The target is a HAD domain-containing protein from Cupriavidus, and the sequence used may be just one domain of it. The binding site combines a short helical stretch with neighbouring loops.

Target sequence: MKNCERIRIFLNIEGVLVPCGAGLPPIDAESDEGRRYWRWSPLLIDLVNRFDSAIVLRTSLLLMLPLDGFTSRMPIELARRVEGATEPIGKPRMSGLLRTATQYEVIARYVRAKRFKCWCVLDDREEGWSRDNAWRLIRTNPELGLSDDSPLSQLWKILEKLQSNVKS

The starting design is an 88-residue minibinder: MSEELAKILRELMALVVEIIRERGIKDVDEELLVKLIKEASKEVNKNKKYSVSVEGDEVVVRRKSDGAALVAITIKEFKRLVKVMLKQ

The helical part of the site runs from target S60 to M64 and is mostly hydrophobic. The loops contribute G21 to L24, E87 to P92, M94, L98 to T100, and the charged E14 and R125. Structures and binding outcomes here all come from modelling, and none has been measured. Each candidate carries a few swaps, numbered along the binder, and is compared with the current lead, initially the starting design.

What happens with M to A at position 13 and E to N at position 58?

Result: The candidate is predicted to bind worse, and the model cannot place it reliably. Binder M13, in the first helix, only brushed target L63 and M64, while E58, on the second strand, hydrogen bonded to target R99 and T100. Shorter side chains may fall short of these partners, but either swap could be responsible.

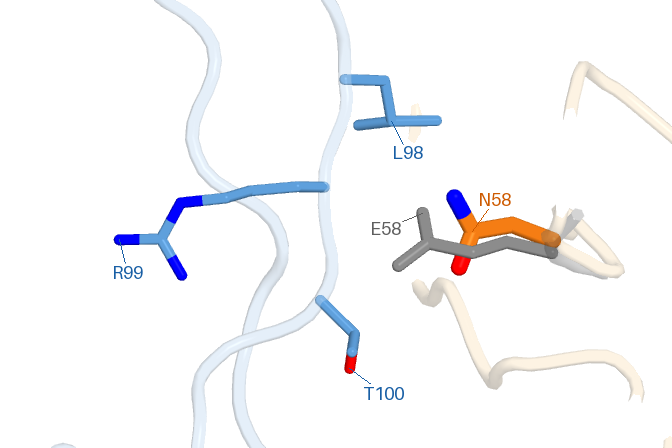
E to N at position 58 beside target L98, R99 and T100, with the old side chain gray, the new one orange and the target's residues blue. These views use one predicted model apiece and draw its polar contacts as dashes; a bond that most other predictions lack is treated as absent in the text.

How does the starting design respond to M to L at position 13 and A to S at position 72?

Result: Predicted affinity is far lower, with no dependable bound structure. Binder A72, on the third strand, made a backbone hydrogen bond to target T100, which serine could in principle keep. The old contacts do not explain so large a drop.

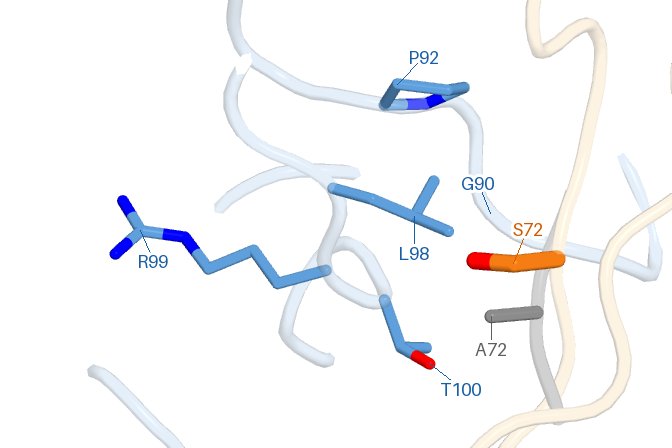
A to S at position 72, near target P92, R99 and T100.

What about E to F at position 58 with A to Q at position 72?

Result: Predicted binding is about the same, so the starting design stays. Binder F58 gives up glutamate's hydrogen bonds and rests against target L98 and R99. Binder Q72 loses the bond to target T100, but contacts P92, L98 and R99 and hydrogen bonds to the R99 backbone. The added packing may offset the lost polar contacts.

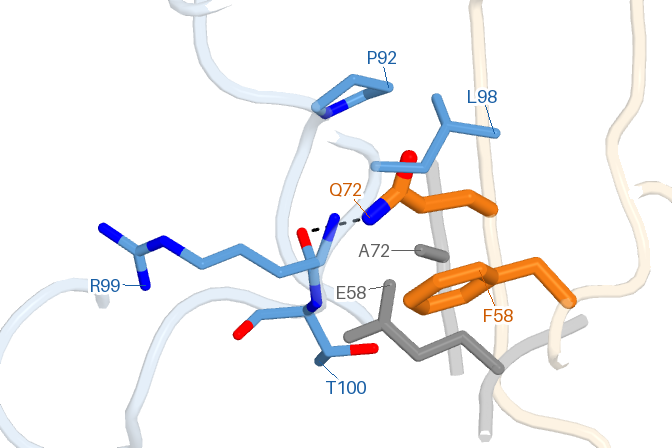
E to F at position 58 and A to Q at position 72, with target P92, L98, R99 and T100.

What follows from L to F at position 70 and V to K at position 84?

Result: This candidate is predicted to bind far worse, and its placement is uncertain. Binder L70 only grazed target K91 and P92, whereas V84, in the third helix, nestled against target G23, L24 and L61. A long, charged lysine probably suits that nonpolar spot poorly, though the phenylalanine may contribute.

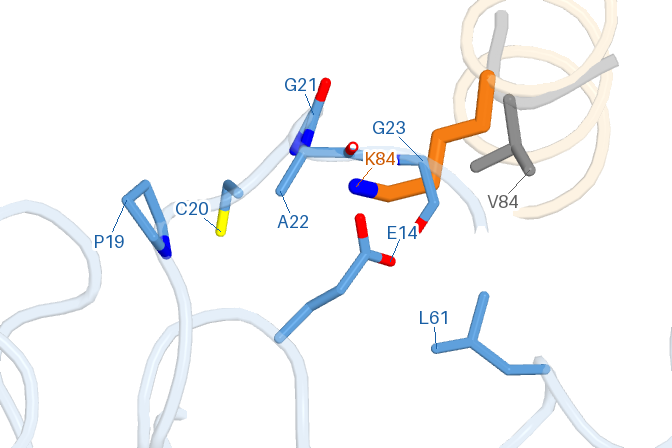
V to K at position 84, overlaid on the current lead's pose near target G23 and L61.

How do E to D at position 58, A to P at position 69, A to S at position 72 and L to M at position 81 fare together?

Result: The candidate is predicted to bind better and becomes the current lead, carrying all four swaps forward. Binder D58 lets go of target R99 but still hydrogen bonds to T100, as does S72. In a binder loop, P69 extends alanine's contact with target P92 to M94 and L98. Binder M81, in the third helix, reaches target M64 as well as S60. Broader nonpolar contact plausibly helps, although no single swap can be credited. Serine at 72 is evidently acceptable in this company.

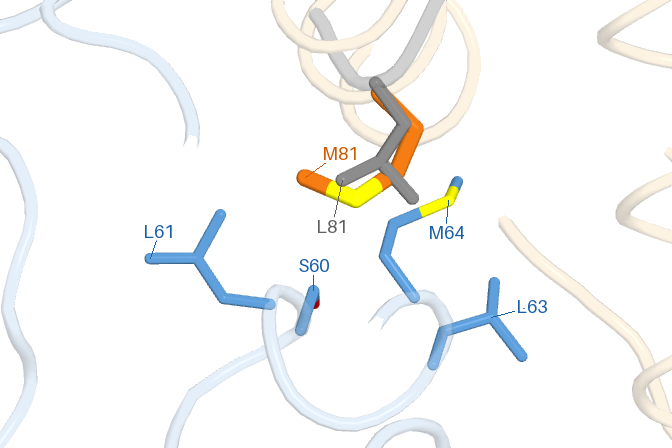
L to M at position 81, facing target S60, L61, L63 and M64.

What is the effect of M to P at position 13 and V to T at position 84?

Result: Predicted affinity is far lower, and no reliable pose emerges. In the current lead, binder M13 lies against target M64, and proline could both remove that contact and distort the first helix. Threonine keeps valine's shape but brings a hydroxyl to the nonpolar surface around target L24 and L61.

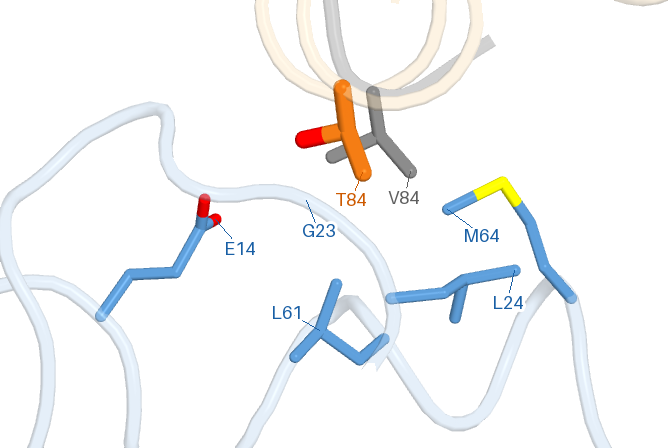
V to T at position 84, beside target G23, L24 and L61.

Where do P to Y at position 69, V to L at position 71, S to L at position 72 and E to V at position 77 take the design?

Result: It is predicted to bind far worse, with no trustworthy docking. Binder P69 and V71 supplied nonpolar contacts, including target P92 and I89 respectively, which larger residues might crowd. Binder S72 hydrogen bonded to target T100, and E77 bonded to target S60 and formed a salt bridge with R125. Leucine and valine side chains cannot replace those polar links.

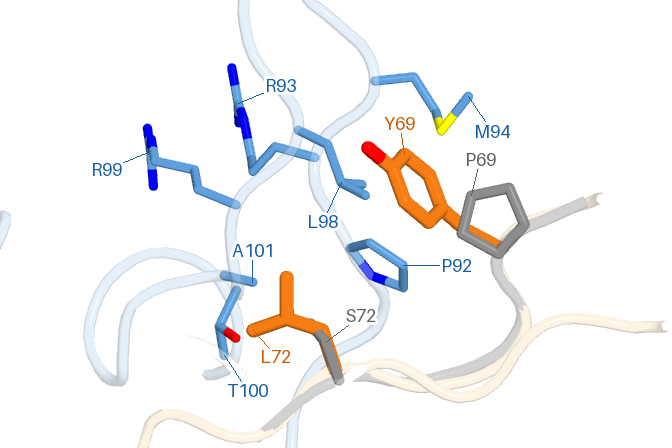
P to Y at position 69 and S to L at position 72, overlaid on the current lead's pose near target P92, L98 and T100.

What comes of M to G at position 13, V to A at position 71, K to E at position 76 and E to Q at position 77?

Result: Predicted affinity falls a long way. Binder G13 loses target M64, and A71 only skims I89. Binder Q77 surrenders the S60 hydrogen bond and the R125 salt bridge. Binder E76, at a position previously out of contact, now pairs with target R125, but this and a few gains elsewhere apparently cannot cover the losses, which extend to contacts made by binder P69, M81 and V84.

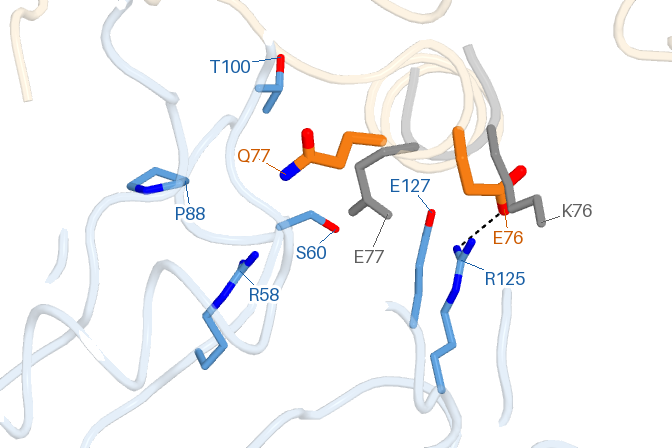
K to E at position 76 and E to Q at position 77, with target S60, T100 and R125.

How does the design do with A to K at position 6 and L to Q at position 15?

Result: Predicted affinity is higher, and the current lead takes on both swaps. Neither first-helix position had a lasting target contact. Binder Q15 still has none, but K6 now lies against target L63 and P88, probably using the hydrocarbon part of its long side chain. Elsewhere, binder L9 meets target I89, K87 meets A22, and S72 gains a backbone hydrogen bond with G90, while M13 leaves M64. Lysine offers the more visible explanation, though it is not tested alone.

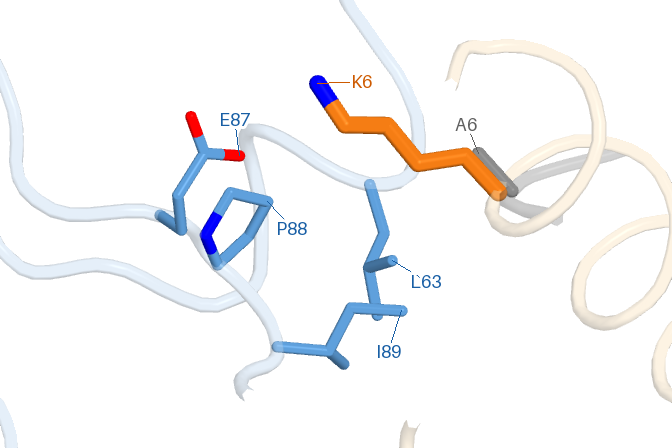
A to K at position 6, near target L63, P88 and I89.

What do S to T at position 72 and I to T at position 73 do?

Result: The pair is predicted to bind worse. Binder T72 keeps serine's hydrogen bonds and adds contact with target P92. Binder T73, however, loses isoleucine's contact with target I89 and its backbone bond to T100. That points to the smaller, more polar residue at 73 as the likelier cause, although some contacts elsewhere also vanish.

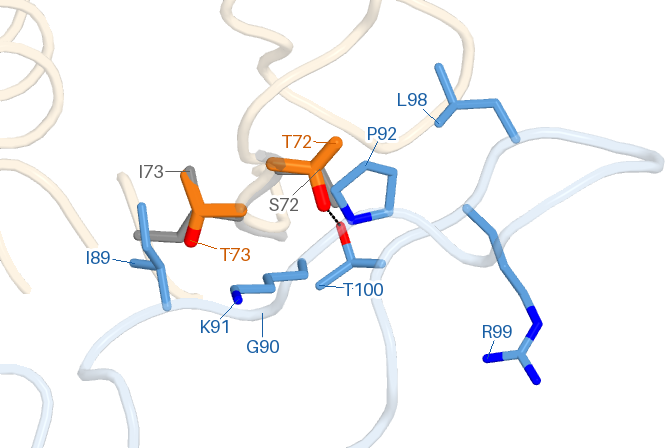
S to T at position 72 and I to T at position 73, among target I89, P92 and T100.

What is the outcome of M to F at position 1, I to D at position 73, V to I at position 84 and Q to E at position 88?

Result: Predicted affinity is far lower, and the binder finds no convincing position. Binder M1 touched target E87 and I89, and Q88 touched L24. The swaps at 73 and 88 put negative charges where the partners were hydrophobic, and isoleucine adds bulk at 84 beside target G23 and L61. Any of these could matter.

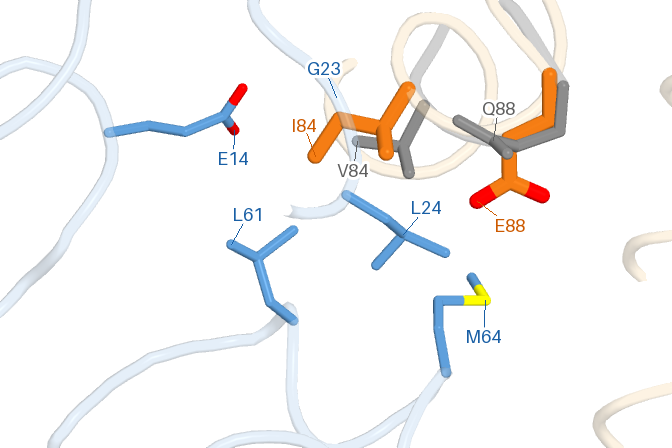
V to I at position 84 and Q to E at position 88, overlaid on the current lead's pose near target G23, L24 and L61.

How about T to A at position 74 and M to N at position 81?

Result: The candidate is predicted to bind far worse. Binder A74 retains only a trace of threonine's contact with target T100. In the current lead, binder M81 spans target S60, L61, L63 and M64. Asparagine hydrogen bonds to S60 and still meets M64 but misses both leucines, suggesting that a polar bond is a poor trade for hydrophobic coverage here.

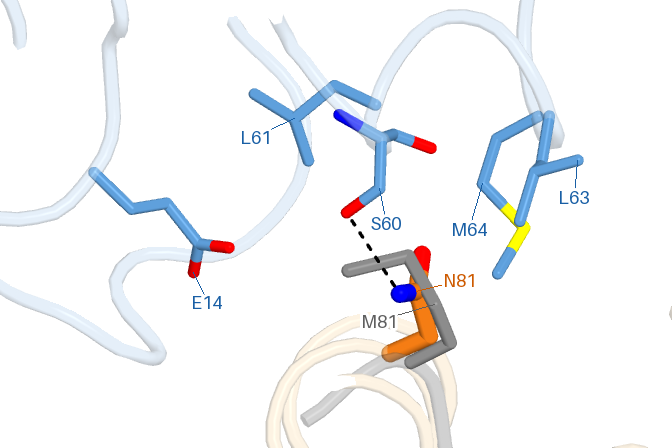
M to N at position 81, opposite target S60, L61, L63 and M64.

What happens with P to W at position 69 and M to V at position 81?

Result: Predicted affinity is again far lower. Binder W69 keeps target P92 and L98 but trades M94 for R99. Binder V81 reaches only target M64, and I73 loses I89. Valine is nonpolar, so reach may matter at 81 as well as hydrophobicity, though the tryptophan could share the blame.

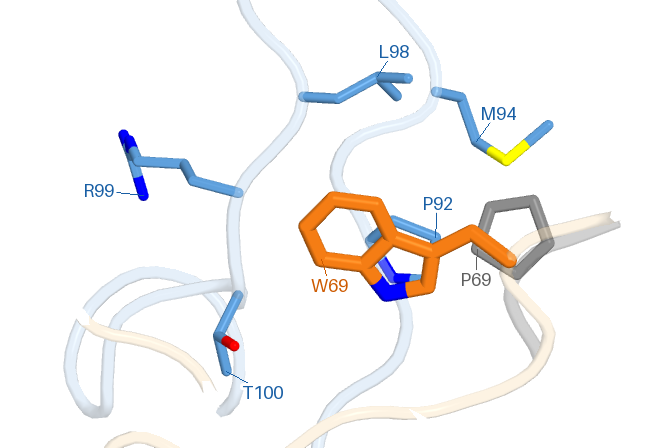
P to W at position 69, beside target P92, M94, L98 and R99.

How does a candidate fare with L to I at position 9, R to L at position 10, P to Y at position 69 and V to F at position 84?

Result: It is predicted to bind far worse and has no reliable pose. Binder L9 contacted target I89, and R10 hydrogen bonded to the backbone of target L63, which a leucine side chain cannot do. Aromatic rings at 69 and 84 may also overfill places that suited proline and valine.

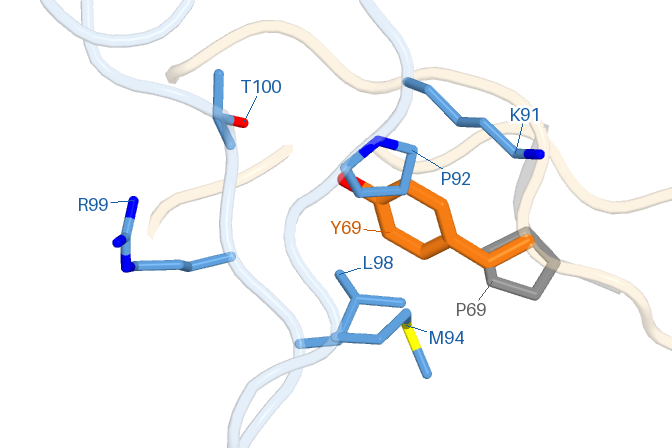
P to Y at position 69, overlaid on the current lead's pose near target P92, M94 and L98.

What is the effect of S to A at position 41 and L to M at position 86?

Result: This candidate is predicted to bind better, and both swaps are kept. Neither position, in the second and third helices respectively, holds a target contact before or after. Binder L9 even loses target I89, S72 its backbone bond with G90, and R80 a salt bridge with D124. The contacts do not explain the gain, which might arise within the binder's own fold.

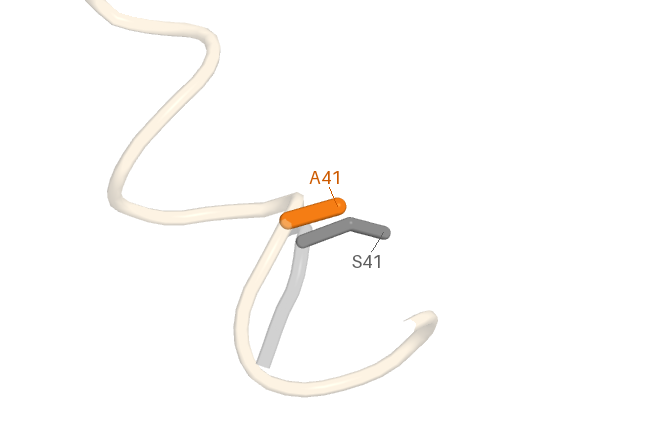
S to A at position 41, with no target residue close enough to be drawn.

That candidate is the best overall. It is predicted to bind far better than the starting design, with a confidently modelled interface, and differs from it at K6, Q15, A41, D58, P69, S72, M81 and M86.

Final sequence: MSEELKKILRELMAQVVEIIRERGIKDVDEELLVKLIKEAAKEVNKNKKYSVSVEGDDVVVRRKSDGAPLVSITIKEFKRMVKVMMKQ

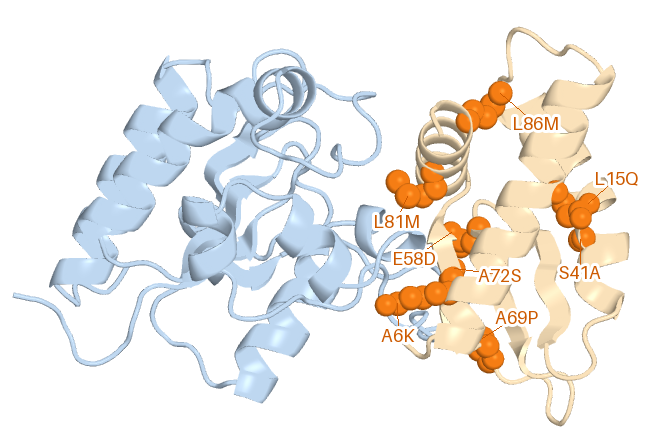
The final complex, with the target pale blue, the binder pale orange and side chains that differ from the start as orange spheres.

For this target, the predictions favor nonpolar side chains of well-matched size, supported by polar anchors. Against the target's helical stretch and nearby L24, they favor a long, flexible methionine at binder position 81 and a compact valine at 84, with binder M13 and M85 meeting target M64. Along the target's loops, they favor proline at binder position 69 against P92 and L98, isoleucine at 73 against I89, and lysine at 6 reaching P88. The anchors are binder D58 and S72 at target T100, R10 at the L63 backbone, K87 at the G21 backbone, and E77 at S60 and R125.

The predictions disfavor aromatic rings at binder position 69, polar residues at 73, short side chains at 81, removal of the charge at 77, and every replacement tried at 13 or 84. Because swaps always arrive in groups, these preferences are inferences from patterns across candidates.